This site on the ParB/Sulfiredoxin domain-containing protein from a Gammaproteobacteria bacterium poses a mixed chemical problem. A loop presents hydrophobic side chains and exposed backbone, a helical stretch carries both acids and lysines, and neighbouring strands set an isoleucine beside an arginine. A binder has to cover the greasy parts while giving partners to the polar groups it takes out of water.

The target sequence: MSSKLKLDAKFEPCPPEAGDELFPNGIFEFNISRLVAFIHTHPERFPLELLELTDIPNYGDAALDEAAIGSADSSRPILLAEIAPGRYNVIDGHHRIAKARREGISTLTCHRLRCPEHVPFLTSATAYEKYVEYWNTKVDAAGPDSGVAPRLAR

The starting design, a 69-residue helical minibinder: MQGFIEYWQKRFEEFREEAKKGKLDKKELKKLFDIVFAVRKTDKDPTEEDKKELMELDNKIIDLWYFGE

This is the structural model for those sequences.
């Protein structure tokens, strides 16, 4: 049931704020601080969901800051952003996931951001343009309902 | 234009092979993505076929980046 996006020529980027958690930049970068604030002001739209860690690809810990893993706040929900129909990327919480795995914890809480809810929080016009193009290509490829559960991105 | 597309496609396949070995350098893959994306947007003479090939390459880079595909 995913729909294509129309490119908005008036899109205003949402650049990262100071204090954002640093994780290797993706192709699609989001302002996490503004997203968290948005979620907090709309709790009825973003209920907490359970996230099974076995559903998350093993990202490896080599790029992560060891001190940040040790101090990660497991009560802070993971943020998942839809980047293709039914496919989500972890955009916040990589240190929390690493900590949970080391501690043998099998589930965490998360918020799922479904297209287009997170699109306003892209940090650049270039990221926005490419997100719209990629999304629309994947809407075309998805076709009718497949009935297969969404797979999480790395 | 065709020679550049073939070069970038070959570079992408090298990244895909490194990813199978668990050695994907995402920083270098991002550089390839940025070059291909910029050329699509600024090239004065791309044919519609070239634009489609470049778009498909960018989409493959994103697939590899996020899904290992």
């Amino acid at each position: 049931m995913s729909s294509k996006l129309k490119l908005d020529a008036k899109f205003e980027p949402c650049p990262p704020e100071a204090g954002d958690e640093l994780f290797p930049n993706g192709i699609f970068e989001f302002n996490i601080s503004r997203l968290v604030a948005f979620i907090h002001t709309h709790p009825e739209r973003f209920p907490l969901e359970l996230l099974e860690l076995t559903d998350i690809p093993n990202y490896g810990d080599a790029a992560l800051d060891e001190a940040a893993i040790g101090s990660a706040d497991s009560s802070r929900p993971i943020l998942l952003a839809e980047i293709a129909p039914g496919r989500y990327n972890v955009i916040d919480g990589h240190h929390r996931i690493a900590k949970a795995r080391r501690e043998g914890i099998s589930t965490l809480t998360c918020h799922r951001l479904r297209c287009p809810e997170h699109v306003p929080f892209l940090t650049s016009a270039t990221a926005y343009e490419k997100y719209v193009e990629y999304w629309n290509t994947k809407v075309d490829a998805a076709g009718p309902d497949s009935g297969v559960a969404p797979r999480l991105a790395r | 234009m065709q020679g550049f597309i073939e070069y970038w496609q070959k570079r992408f396949e090298e990244f895909r092979e490194e990813a199978k070995k668990g050695k994907l350098d995402k920083k270098e893959l991002k550089k390839l993505f940025d070059i291909v994306f910029a050329v699509r947007k600024t090239d004065k003479d791309p044919t519609e076929e070239d634009k489609k090939e470049l778009m498909e390459l960018d989409n493959k880079i994103i697939d590899l980046w996020y899904f290992g595909e």

All structures and binding effects here are computed rather than measured, so they may be mistaken. The binder meets the target through its second and third helices. Every mutation is in the binder, and each round is made on and compared with the working design, the best so far.

## Round 1: Position 59

We begin with serine in place of Asn59, a third-helix residue that rests against the target's Tyr134 and Thr137 and hydrogen-bonds to the latter. Predicted binding is essentially unchanged, and asparagine stays. Serine only grazes this surface, which suggests the asparagine's contacts contribute little here.

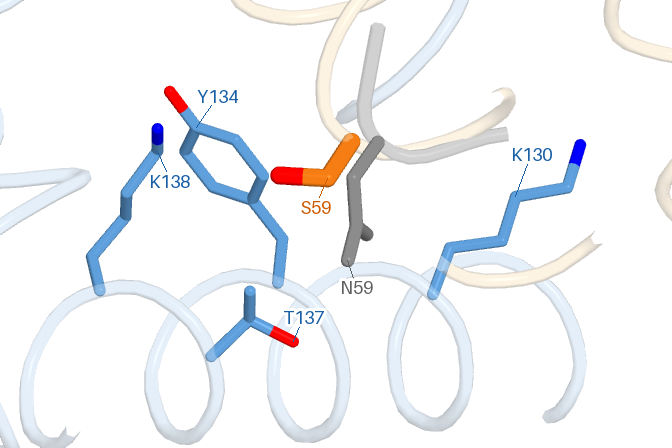
Serine in place of Asn59 near target Tyr134, Thr137 and Lys138, with the old side chain gray, the new one orange and target residues blue. Each close-up shows one of several predicted models, with close polar atoms joined by dashes; the text counts only contacts that most of the models share.

## Round 2: Positions 26, 33, 37 and 69

Next come arginine in place of Lys26, isoleucine in place of Phe33, tyrosine in place of Phe37 and histidine in place of Glu69. On the target, the lysine sits near Arg154, the phenylalanines together cover Ile27, Thr126, Glu129 and Lys130, and the glutamate pairs with Arg87.

The variant is a poorer predicted binder and is dropped. Tyrosine adds a hydrogen bond to target Glu129, but isoleucine misses Lys130 and histidine forms no salt bridge. Those losses may outweigh the gain.

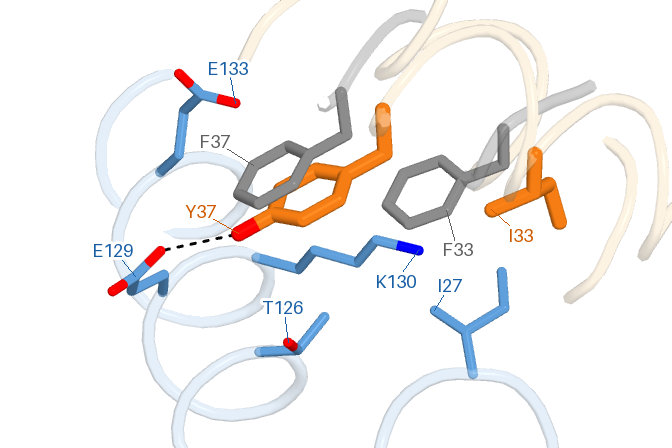
Tyrosine in place of Phe37 and isoleucine in place of Phe33, with target Ile27, Glu129 and Lys130.

## Round 3: Positions 30, 37, 67 and 69

This round puts alanine in place of both Lys30 and Glu69, methionine in place of Phe37 and leucine in place of Phe67. Originally, Lys30 touches target Ile27, Phe37 lies on the target helix, Phe67 covers target Ile83 and Arg87, and Glu69 pairs with that arginine.

The set is predicted to diminish binding greatly and is discarded. No reliable bound arrangement emerges, so blaming the lost rings and charge is only an inference.

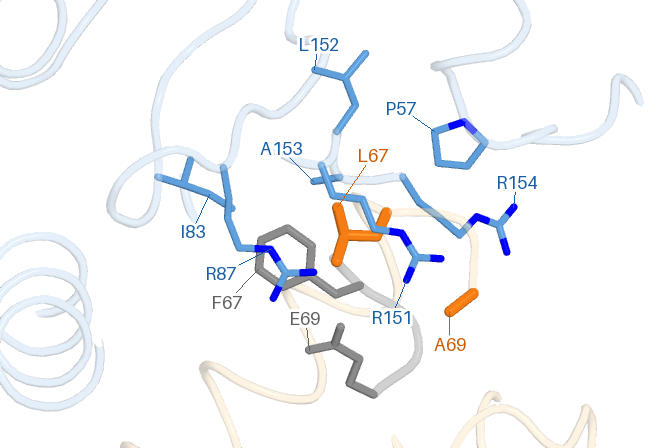
Leucine in place of Phe67 and alanine in place of Glu69, overlaid on the earlier pose near target Ile83 and Arg87.

## Round 4: Positions 41, 63, 66 and 67

Here we have isoleucine in place of Lys41, tyrosine in place of both Asp63 and Phe67, and phenylalanine in place of Tyr66. Lys41 pairs with target Glu129, and Asp63 engages target Tyr134 and Lys138. Tyr66 hydrogen-bonds to the target backbone at Ile27 and Phe28, while Phe67 covers the strands.

A far poorer predicted binder results, and it is set aside. Its placement is uncertain, though removing so many polar partners is a plausible cause.

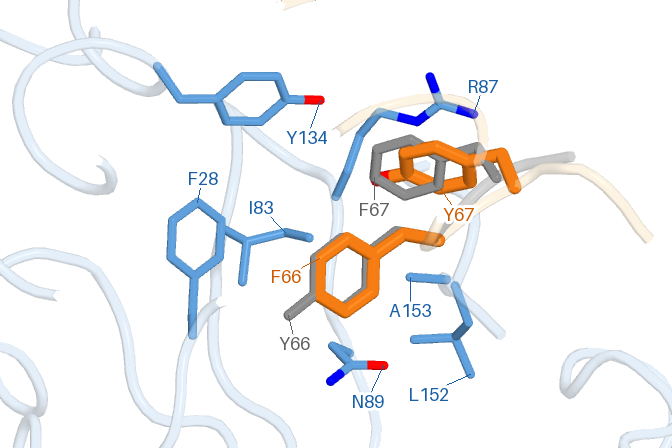
Phenylalanine in place of Tyr66 and tyrosine in place of Phe67, superimposed on the earlier pose beside target Phe28, Ile83 and Arg87.

## Round 5: Positions 33, 41, 55 and 67

The mutations are isoleucine in place of Phe33, serine in place of Lys41, leucine in place of Met55 and tyrosine in place of Phe67. The old residues meet, respectively, the target's Ile27 and Lys130, its Glu129, its Glu133, and its Ile83 and Arg87.

Together they are predicted to diminish binding sharply, and none is kept. Leucine and tyrosine retain their predecessors' partners, but isoleucine again misses target Lys130 and serine finds no steady partner. A weaker hold by the second helix may contribute.

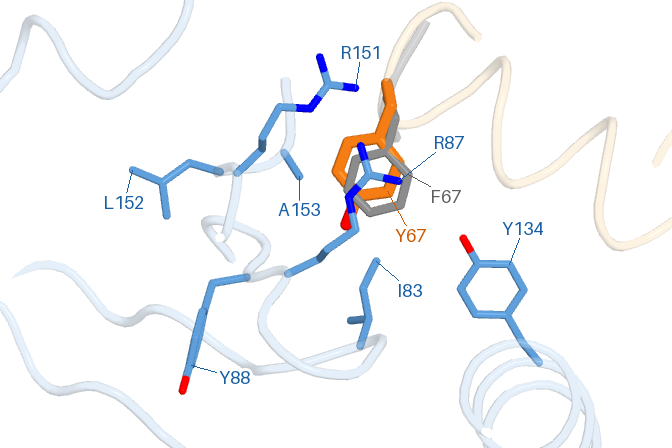
Tyrosine in place of Phe67, with target Ile83, Arg87 and Ala153.

## Round 6: Positions 37, 40, 63 and 66

Now serine goes in place of Phe37, lysine in place of Arg40, glutamate in place of Asp63 and arginine in place of Tyr66. The first three originals face the target helix, where Arg40 pairs with target Glu133; Tyr66 lies against target Phe28, Ile83 and Asn89.

This is a much poorer predicted binder, so the working design stands. Losing aromatic surface may matter, but the complex is too uncertain to show why it fails.

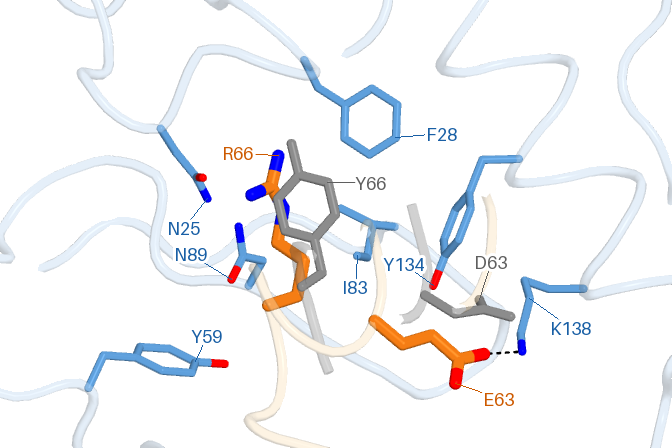
Arginine in place of Tyr66 and glutamate in place of Asp63, with target Phe28, Tyr134 and Lys138.

## Round 7: Positions 33, 37, 66 and 69

This variant carries tryptophan in place of Phe33, proline in place of Phe37, phenylalanine in place of Tyr66 and methionine in place of Glu69. On the target, both original phenylalanines touch Lys130, the tyrosine bonds to the loop backbone, and the glutamate pairs with Arg87.

These mutations are predicted to diminish binding severely and are left behind. Tryptophan reaches target Phe28, but position 66 loses its backbone hydrogen bonds and position 69 its salt bridge. Proline makes scant contact and may distort the second helix. Any of these could be costly.

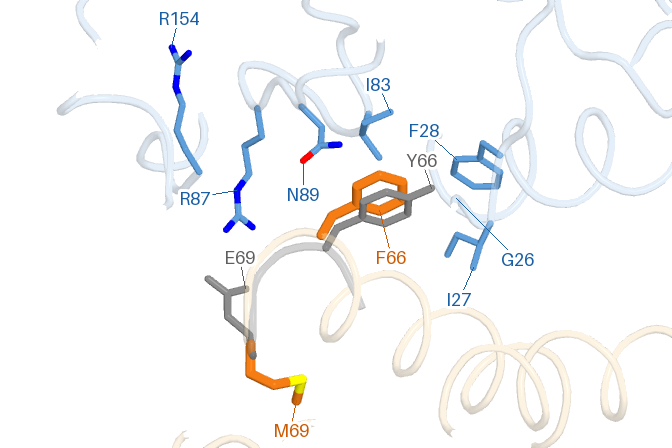
Phenylalanine in place of Tyr66 and methionine in place of Glu69, with target Ile27, Phe28 and Arg87.

## Round 8: Position 27

The sole mutation is arginine in place of Lys27, a second-helix residue with no lasting target contact. It is predicted to boost binding and enters the working design.

Arginine lies against target Phe23, plausibly because its flat guanidinium group suits an aromatic ring. The binder's Ala19 and Leu24 also reach target Tyr59, and Tyr66 gains a backbone hydrogen bond with target Asn89, so a small shift in seating may help.

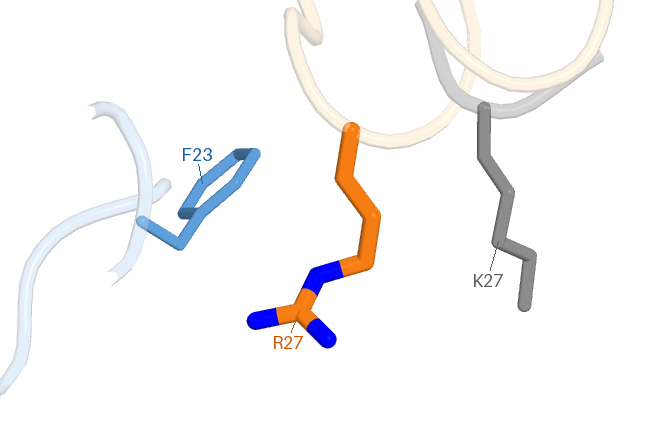
Arginine in place of Lys27, with target Phe23.

## Round 9: Position 65

Tyrosine goes in place of Trp65, which lies across the target loop at Pro24, Gly26 and Ile27. The two designs are comparable predicted binders, so tryptophan remains. The smaller ring still covers target Gly26 and Ile27, which may be the part of the contact that counts.

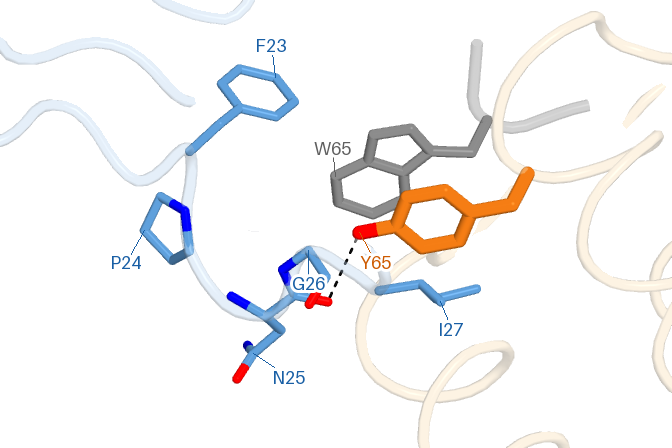
Tyrosine in place of Trp65, beside the target segment from Phe23 to Ile27.

## Round 10: Positions 7, 33, 56 and 65

Tyrosine in place of Trp65 returns, with alanine in place of Tyr7, histidine in place of Phe33 and methionine in place of Glu56. Trp65 covers the target loop and Phe33 touches target Ile27 and Lys130, while the others have no steady target partners.

The combination is a better predicted binder and becomes the working design. Histidine keeps both of phenylalanine's contacts and adds a hydrogen bond to target Lys130; tyrosine bonds to the backbone of target Pro24. Since tyrosine alone is neutral, the gain probably needs at least one companion mutation, though we cannot tell which.

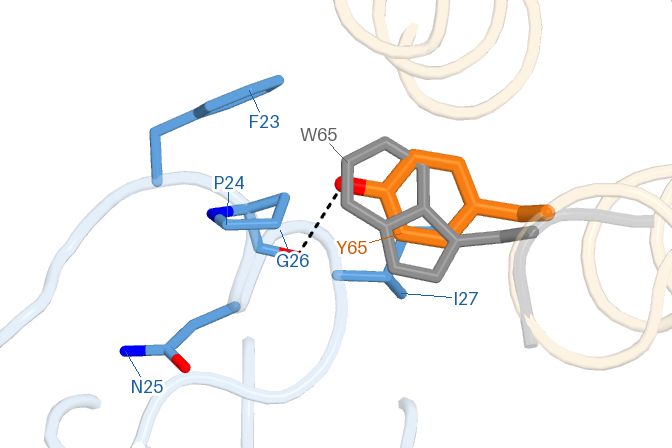
Tyrosine in place of Trp65, with target Pro24, Gly26 and Ile27.

## Round 11: Positions 19, 55, 59 and 62

This round brings asparagine in place of Ala19, leucine in place of Met55, serine in place of Asn59 and threonine in place of Ile62. By now Ala19 has no stable target contact, Met55 just brushes target Thr137, Asn59 hydrogen-bonds to target Lys138, and Ile62 meets target Phe28 and Tyr134.

The set is predicted to boost binding, and all four are carried forward. Leucine and serine settle against target Thr137, serine with a hydrogen bond. Threonine keeps both aromatic partners and adds target Ile27, while asparagine stays unengaged. The third helix may fit more closely, but no single mutation can take the credit.

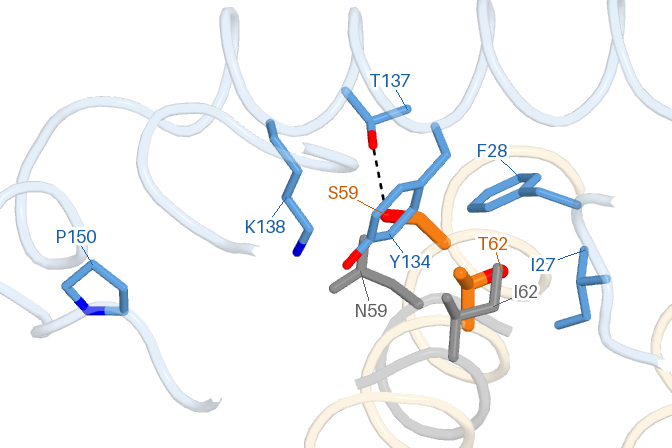
Threonine in place of Ile62 and serine in place of Asn59, with target Phe28, Tyr134 and Thr137.

## Round 12: Position 67

Leucine in place of Phe67 now appears alone, replacing the ring that covers target Ile83 and Arg87. It makes a far poorer predicted binder, so phenylalanine stays. Leucine touches the isoleucine but loses the arginine, suggesting that this spot needs a broad, flat face as well as hydrophobicity.

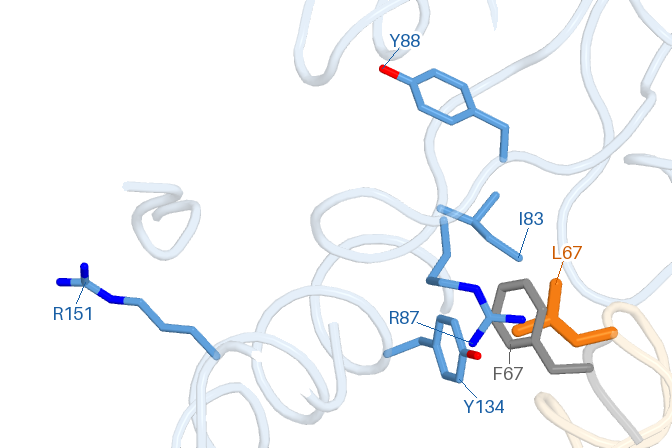
Leucine in place of Phe67, with target Ile83 and Arg87.

## Round 13: Position 59

Aspartate goes in place of Ser59, the hydrogen-bond partner of target Thr137. The change is predicted to diminish binding and is not retained.

Aspartate forms a salt bridge with target Lys138, but both it and binder Leu55 let go of the threonine, and binder Asp58 comes close to target Glu133. The new ion pair apparently cannot repay the lost packing and added repulsion.

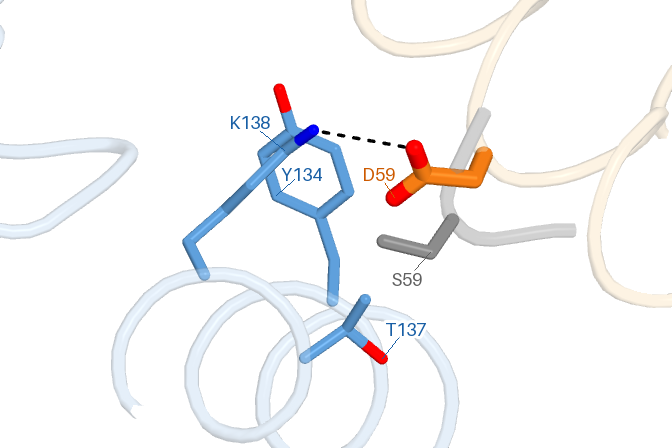
Aspartate in place of Ser59, with target Tyr134, Thr137 and Lys138.

## Round 14: Positions 30, 37, 63 and 69

We next see asparagine in place of Lys30, leucine in place of Phe37, valine in place of Asp63 and methionine in place of Glu69. On the target, the lysine touches Gly26 and Ile27, the phenylalanine covers the helix, and the acids pair with Lys138 and Arg87 respectively.

The result, a much poorer predicted binder, is rejected. It has no dependable docking geometry, so the removed salt bridges are only suspects.

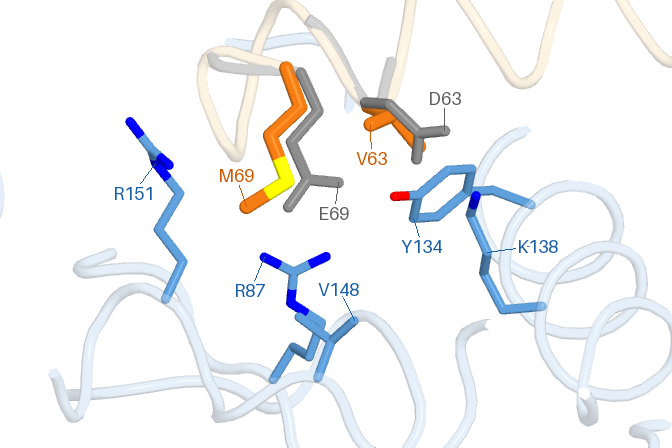
Valine in place of Asp63 and methionine in place of Glu69, overlaid on the earlier pose near target Arg87, Tyr134 and Lys138.

## Round 15: Position 67

Glutamine in place of Phe67 offers target Ile83 and Arg87 an amide where they had a ring. This is predicted to diminish binding greatly, and phenylalanine is retained. Glutamine holds neither partner, and a new salt bridge from binder Asp63 to target Arg87 does not compensate. As with leucine, the missing aromatic face is the likely cause.

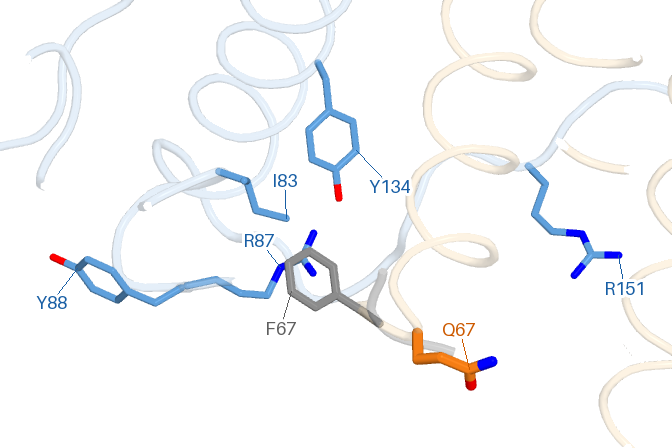
Glutamine in place of Phe67, with target Ile83 and Arg87.

## Round 16: Position 65

Arginine goes in place of Tyr65, which covers target Gly26 and Ile27 and now hydrogen-bonds to the backbone of target Asn25. The variant is a far poorer predicted binder and is dropped. There are no trustworthy contacts to inspect, but since tryptophan and tyrosine both serve here, the loop probably prefers a ring to a flexible cation.

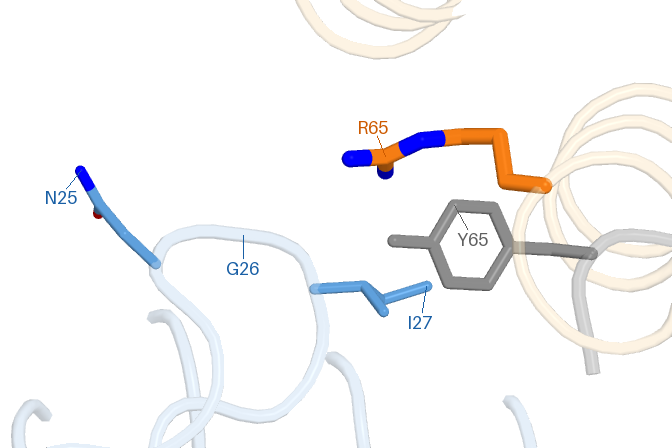
Arginine in place of Tyr65, with target Asn25, Gly26 and Ile27.

## What the target wants

The best design overall comes from round 11 and includes the mutations of rounds 8 and 10. It is a far better predicted binder than the start, with a confidently modelled interface.

Its sequence: MQGFIEAWQKRFEEFREENKKGKLDKRELKKLHDIVFAVRKTDKDPTEEDKKELLMLDSKITDLYYFGE

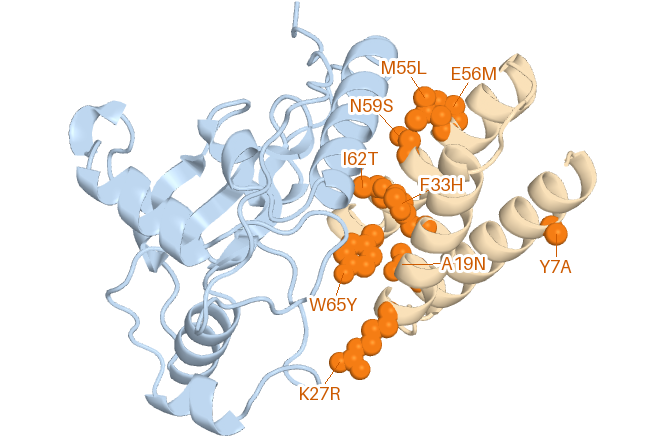
The final complex, with the target pale blue, the binder pale orange and side chains that differ from the start as orange spheres.

The predictions favor an aromatic cluster at the end of the binder's third helix. The clearest evidence is for phenylalanine at 67, over target Ile83 and Arg87, and a ring at 65, over target Gly26 and Ile27. Between them, Tyr66 combines packing with hydrogen bonds to the loop backbone, though it is never mutated alone. Arginine is also preferred to lysine at binder position 27, although its contact does not persist in the final model.

Along the target helix, the favored design sets Leu55 and a neutral hydrogen-bonding residue at 59 against target Thr137, Thr62 against target Tyr134, and the rings of His33 and Phe37 against target Lys130. Complementary charges surround these: binder Asp34, Asp63 and Glu69 pair with target Lys130, Lys138 and Arg87, while binder Arg40 and Lys41 meet target Glu133. Most of these assignments rest on modelled contacts and grouped mutations, so they are less certain.

The predictions argue against leucine or glutamine at 67, arginine at 65, aspartate at 59, and stripping several rings and polar partners from the binder at once.